# Substitutions in a minibinder for cilia and flagella associated protein 20

The starting design was a helical minibinder of 79 residues, modelled against cilia and flagella associated protein 20. Its four helices met a site made up of strands, a loop and a short stretch of helix.

Target sequence: MFKNTFQSGFLSILYSIGSKPLQIWDKKVRNGHIKRITDNDIQSLVLEIEGTNVSTTYITCPADPKKTLGIKLPFLVMIIKNLKKYFTFEVQVLDDKNVRRRFRASNYQSTTRVKPFICTMPMRLDDGWNQIQFNLSDFTRRAYGTNYIETLRVQIHANCRIRRVYFSDRLYSEDELPAEFKLYLPVQNKAKVVL

Starting binder: GAEELYREFTRRFNEDSDLPEELLGEMLGSPEGRRLVQEHDRIASELFRAGPRSPELPEMRKRILVDIYRYIKKHYPNR

The two are predicted to dock like this:
Amino acid sequence: MFKNTFQSGFLSILYSIGSKPLQIWDKKVRNGHIKRITDNDIQSLVLEIEGTNVSTTYITCPADPKKTLGIKLPFLVMIIKNLKKYFTFEVQVLDDKNVRRRFRASNYQSTTRVKPFICTMPMRLDDGWNQIQFNLSDFTRRAYGTNYIETLRVQIHANCRIRRVYFSDRLYSEDELPAEFKLYLPVQNKAKVVL
Amino acid sequence: GAEELYREFTRRFNEDSDLPEELLGEMLGSPEGRRLVQEHDRIASELFRAGPRSPELPEMRKRILVDIYRYIKKHYPNR
Repeated sequence: MFKNTFQSGFLSILYSIGSKPLQIWDKKVRNGHIKRITDNDIQSLVLEIEGTNVSTTYITCPADPKKTLGIKLPFLVMIIKNLKKYFTFEVQVLDDKNVRRRFRASNYQSTTRVKPFICTMPMRLDDGWNQIQFNLSDFTRRAYGTNYIETLRVQIHANCRIRRVYFSDRLYSEDELPAEFKLYLPVQNKAKVVL
Repeated sequence: GAEELYREFTRRFNEDSDLPEELLGEMLGSPEGRRLVQEHDRIASELFRAGPRSPELPEMRKRILVDIYRYIKKHYPNR
């Protein structure tokens, strides 16, 4: 989708206030919901993904399973509210050996496990809204000894509320973010993926 | 050669990320399969922890993956 476009600064793939926040996404729901609602902590619209089984309620980007994103920017940033339930997301990348690698982070896994084509990692969320920052180049290098080329797919499961999902060319401080990328209320905590 | 087997391994499983995980799980059912998978997991974990401080670890991981692929070809030829 983005492979042949110029990419620098920021590239947003989901914004909860947009007219069609899931335009490039497909969704699957079983015993749950995916709804745009008002979040009282930030007094603004957010996307809520909730389900009894994290594996069967999710959004995935691109919507077409035969297509890939082609995003070269190495930082994936997600603005996610902790719902105090199990939560998982997954990113598929292409490395410089032309191998597809999956990174899955969850708040219910205790240790990192590196398998030939998937790396699963624990992730801790603080109460409230979190900024999850994922250095895809670093994880690809650490997990597989290879260099990150591009992101192919992002998949976000229950249970969370989402404000924004974007890629960037580096990590930006809050003062550096454009106004449209800032949370209405200050982000109170940063989540990190535990290695 | 080993380099060609490594390319074949990655090419064969690149489009189906679930199949290699299933086969690695089945390998745990034999002493040799378990040894190969456990050795890979040890090297991969050390590489993840150590990073660039051990330049031989990426090569060691590649060699164990070739041995795993030889095992897969021998024991799961229809997969």

At the centre was the target loop carrying V114, K115, P116 and F117. The binder set F9, F13 and P20 against F117, placed L24, H40 and L65 against P116, and paired D41 with K115. Along the target's strands, binder N14 hydrogen-bonded to the backbone of N98 and R100, while binder E15 and D18 formed salt bridges with R100 and R102, respectively. Binder F48 lay between the loop and the target's helix.

Every structure and binding outcome described here came from computation rather than experiment.

## E15→D

The first candidate shortened a glutamate in a binder loop to aspartate, and computed binding went down sharply. E15 had formed a salt bridge with target R100; with D15, the binder could not be placed reliably. The charge was unchanged, so perhaps the shorter side chain put it in an awkward spot or altered the loop's shape.

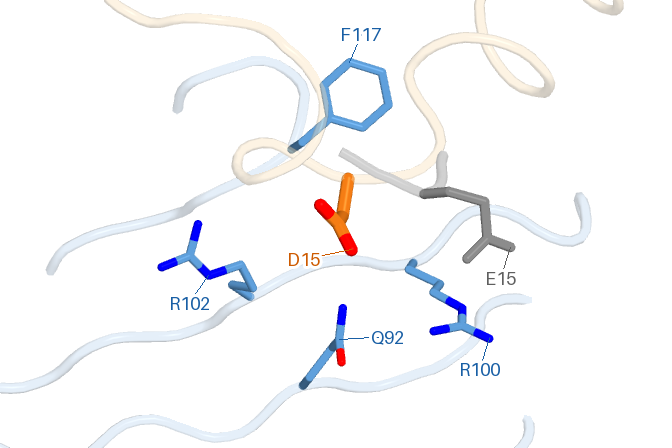
E15→D, overlaid on the earlier pose, with the old side chain in gray, the new one in orange, and target Q92, R100, R102 and F117 in blue. Only one of the repeated predictions is pictured each time, with dashes for its possible hydrogen bonds; a bond that most other predictions lack is treated as absent in the text.

## L47→E

Glutamate in place of L47, in the binder's third helix, ranked far worse. The leucine had only grazed target R142, A143, Y144 and G145, yet the candidate had no dependable docking position. Such light contacts did not explain the drop, though the leucine may have supported the binder's own fold.

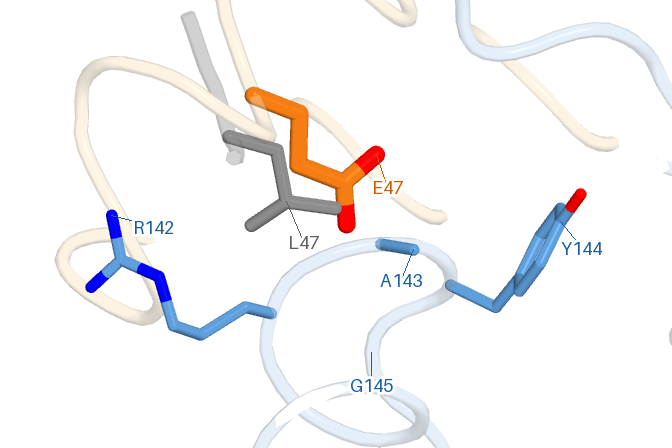
L47→E beside target R142, A143, Y144 and G145.

## F9→Y

Adding a hydroxyl to F9, in the binder's first helix, was predicted to be strongly deleterious. The phenylalanine had rested against target F117, whereas tyrosine left the binding mode uncertain. A buried hydroxyl needs a hydrogen-bond partner, and this nonpolar patch may have offered neither a partner nor room.

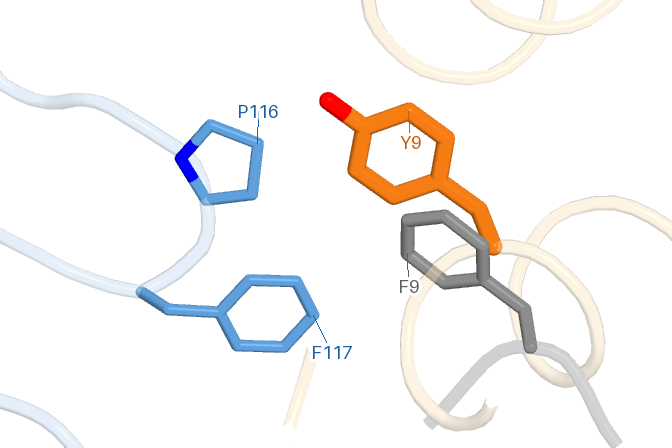
F9→Y with target P116 and F117.

## D41→N

When D41 in the binder's third helix became asparagine, the modelled interface deteriorated badly. The aspartate had made a salt bridge with target K115, and without it no convincing complex emerged. Asparagine is nearly the same size but neutral, which suggested that the charge was what mattered.

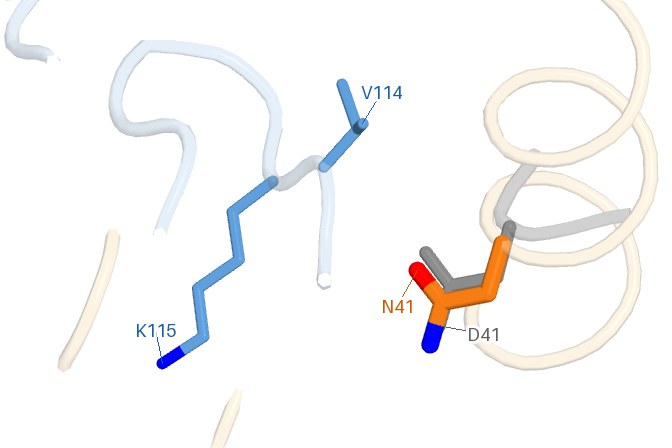
D41→N next to target V114 and K115.

## T10→W

Tryptophan at position 10 of the binder's first helix was predicted to be very harmful. Threonine had touched target V99, but the new candidate found no well-defined placement. The large, rigid indole probably did not fit the space. The starting design remained the current lead.

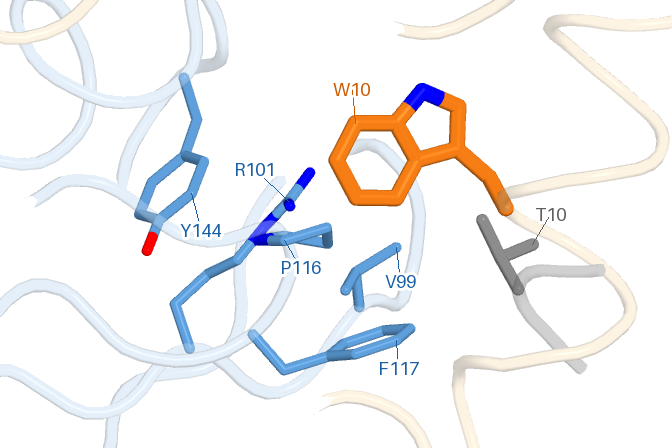
T10→W among target V99, R101, P116, F117 and Y144.

## T10→L

Leucine at the same position ranked better. It kept threonine's contact with target V99 and also reached F117. A flexible, medium-sized hydrophobic side chain seemed able to span the gap between strand and loop without the crowding suspected for tryptophan. This candidate became the current lead.

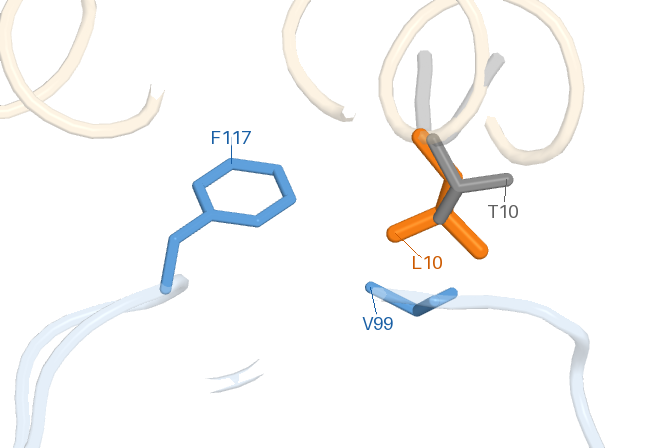
T10→L with target V99 and F117.

## P52→G

Computed binding went up when P52, in a binder loop, became glycine. Proline had leaned on target R141, while glycine only brushed R141, R142 and G145. A hydrogen bond between the backbones of binder F48 and target R142 disappeared too. The contacts therefore did not account for the gain; glycine's conformational freedom may have relaxed the loop. The substitution was carried forward with T10→L.

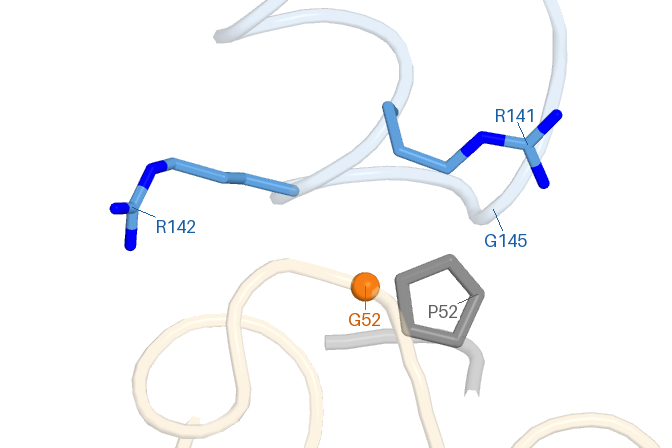
P52→G near target R141, R142 and G145.

## S45→M

Replacing S45 with methionine in the binder's third helix was predicted to be beneficial. Serine had made no lasting contact with the target, whereas methionine reached T112. Its longer, nonpolar side chain plausibly extended the packed surface enough to outweigh the loss of a hydrogen bond from binder F48's backbone to target R142. The current lead now carried T10→L + S45→M + P52→G.

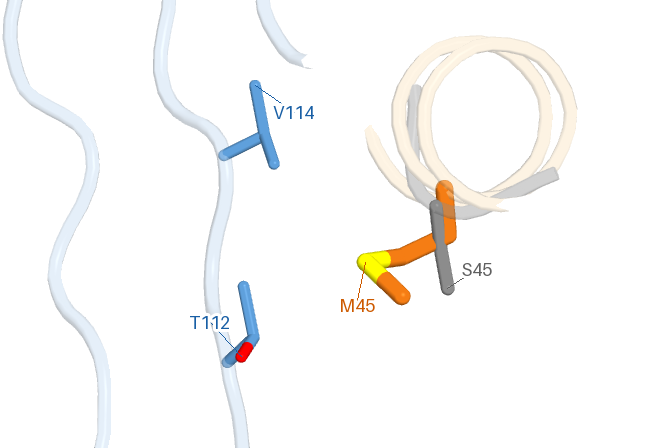
S45→M alongside target T112 and V114.

## S17→W

With tryptophan at position 17, in the binder's second helix, computed binding went down steeply. Serine had hydrogen-bonded to target R102 and touched F117. Tryptophan spread across target Q92, R100, R101, R102 and I118, but its neighbours paid for that. Binder D18 lost its salt bridge to R102, and binder F9 lost a contact it had by then made with target P116. Binder N14 traded its bond to the N98 backbone for new interactions with target R100 and F117. The bulky ring apparently disturbed more than it added.

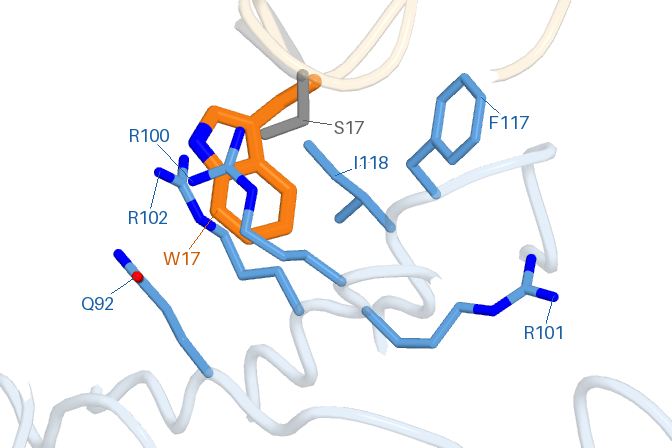
S17→W among target Q92, R100, R101, R102, F117 and I118.

## L24→K

The candidate with lysine replacing L24, farther along that helix, ranked far below the current lead. Leucine had sat against target P116, and lysine gave no trustworthy arrangement of the two proteins. A proline ring offers nonpolar surface and nothing to neutralize a charge, and nearby target K115 may have added repulsion.

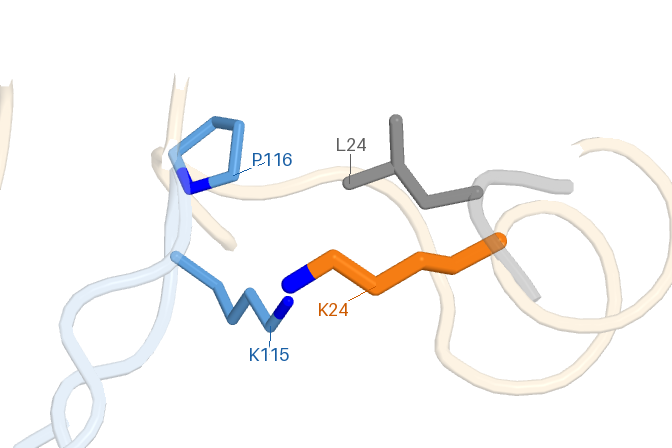
L24→K, overlaid on the earlier pose, with target K115 and P116.

## S17→D

Aspartate at binder position 17 was predicted to be highly deleterious. It replaced serine's hydrogen bond to target R102 with a salt bridge, but gave up the F117 contact. Elsewhere, binder E15 lost its salt bridge with target R100, and target K115 switched from binder D41 to E21. Both replacements for S17 had rearranged surrounding interactions, suggesting that a small, neutral side chain suited this spot.

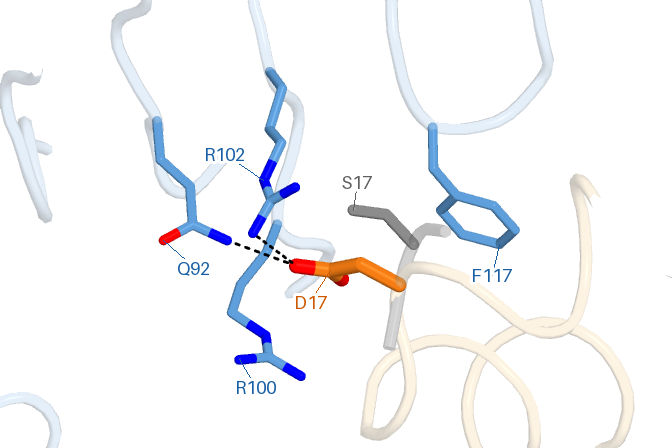
S17→D with target Q92, R100, R102 and F117.

## F13→M

The modelled interface deteriorated greatly when methionine replaced F13 in the binder's first helix. Both side chains contacted target F117. With methionine, however, binder F9, E15 and S17 lost their respective links to target P116, R100 and R102. The flat, rigid ring may have held this region in register as a flexible chain could not.

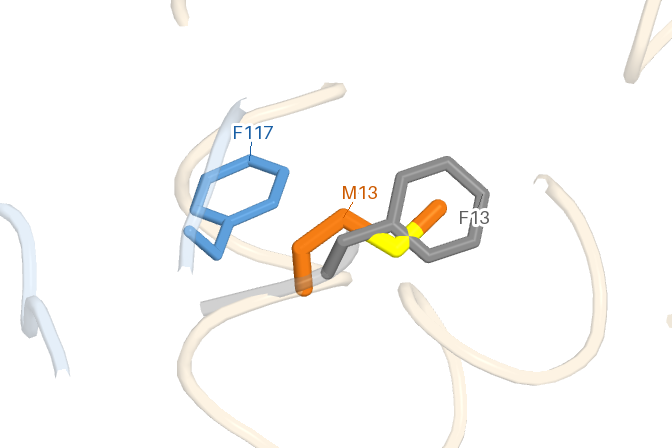
F13→M against target F117.

## L47→V

Valine at binder position 47 sent computed binding far down. It still skimmed target R142, A143 and G145, though no longer Y144. Binder F9 lost contact with target P116, while binder R61 gained a hydrogen bond to the K115 backbone. Since both a charged and a smaller nonpolar replacement had fared poorly, leucine probably mattered for its shape as well as its hydrophobicity, perhaps in positioning the helices.

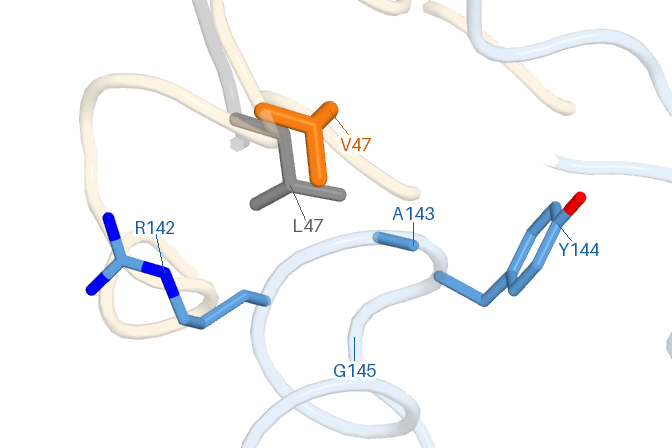
L47→V beside target R142, A143, Y144 and G145.

## P58→L

Exchanging P58 for leucine in the binder's fourth helix was predicted to be helpful. Proline had had no persistent target contact, and leucine made only glancing ones with Y144 and G145. Binder R53 came against target R141 despite their like charges, while binder E15 lost its salt bridge to R100 and binder S17 its contact with F117.

These mixed changes offered no clear explanation. Leucine favors helices much more than proline does, so the benefit may have come from the binder's own structure. The substitution joined the current lead.

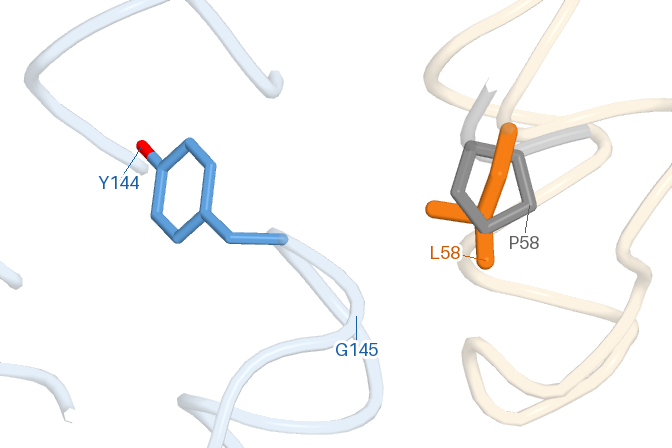
P58→L near target Y144 and G145.

## H40→R

Arginine in place of H40, in the binder's third helix, ranked much worse. Histidine had lain against target K115 and P116; arginine kept P116 and hydrogen-bonded to the V114 backbone. Binder S17 regained target F117, and binder R61 shifted from target R101 to Y144. Perhaps more telling, target K115 again left binder D41 for E21. A positive charge right beside D41 may have disrupted that pairing.

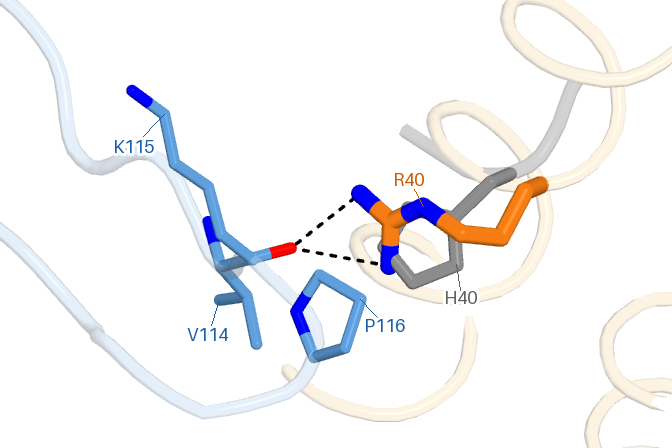
H40→R with target V114, K115 and P116.

## H40→Q

Glutamine at the same position was predicted to be neutral. Like arginine, it gave up packing against target K115, kept P116 and bonded to the V114 backbone, but here binder D41 retained its salt bridge. That comparison pointed to arginine's charge or length as the trouble, more than the loss of histidine. The current lead kept H40.

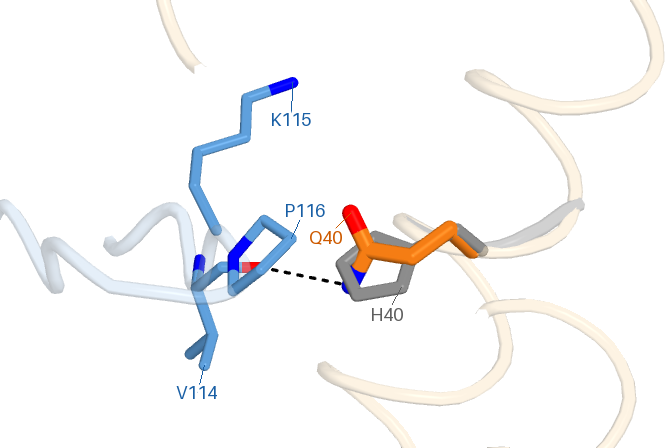
H40→Q with target V114, K115 and P116.

## E15→Y

Tyrosine at binder loop position 15 left computed binding about the same. In the current lead, E15 no longer held a stable target contact. Tyrosine settled against target R100, and binder S17 regained F117, without a net benefit. Glutamate thus seemed dispensable in this background, so the earlier aspartate penalty may have reflected aspartate itself or the different setting. The substitution was not kept.

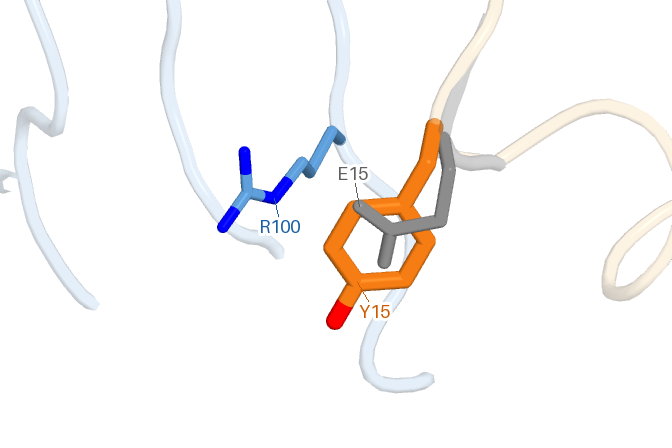
E15→Y next to target R100.

## T10→L + S45→M + P52→G + P58→L

The best design overall combined these four substitutions. It ranked far better than the start, and its interface was predicted with confidence.

Final binder: GAEELYREFLRRFNEDSDLPEELLGEMLGSPEGRRLVQEHDRIAMELFRAGGRSPELLEMRKRILVDIYRYIKKHYPNR

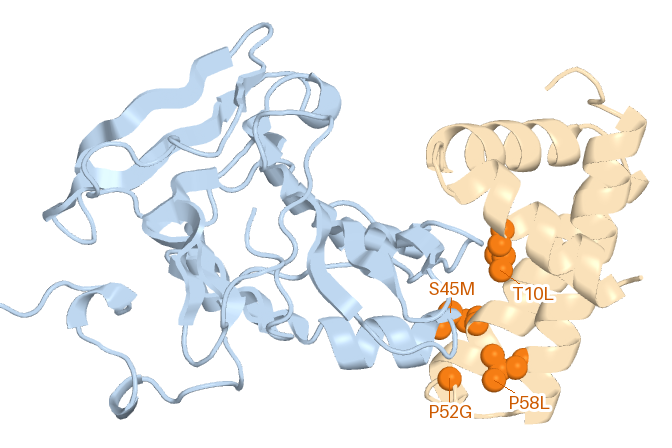
The whole final complex, with the target in pale blue, the binder in pale orange, and side chains that differ from the start as orange spheres.

So what did this target want from a binder? The predictions favored closely fitted nonpolar side chains around target V99, P116 and F117: phenylalanine at binder positions 9 and 13, and leucine at 10 and 24. They also favored a negative charge at 41, paired with target K115, and methionine at 45, reaching target T112. Binder N14, D18 and F48 remained in contact with the target's strands or helix, although no candidate tested them.

Where contact was lighter, the predictions preferred serine at binder position 17, leucine at 47 and 58, and glycine at 52. Glutamine at 40 and tyrosine at 15 were tolerated. The changes predicted to be worth avoiding were tryptophan at 10 or 17, a hydroxyl at 9, loss of the ring at 13, shorter side chains at 15 or 47, a neutral amide at 41, and new charges at 17, 24, 40 or 47, even where they brought a new contact of their own.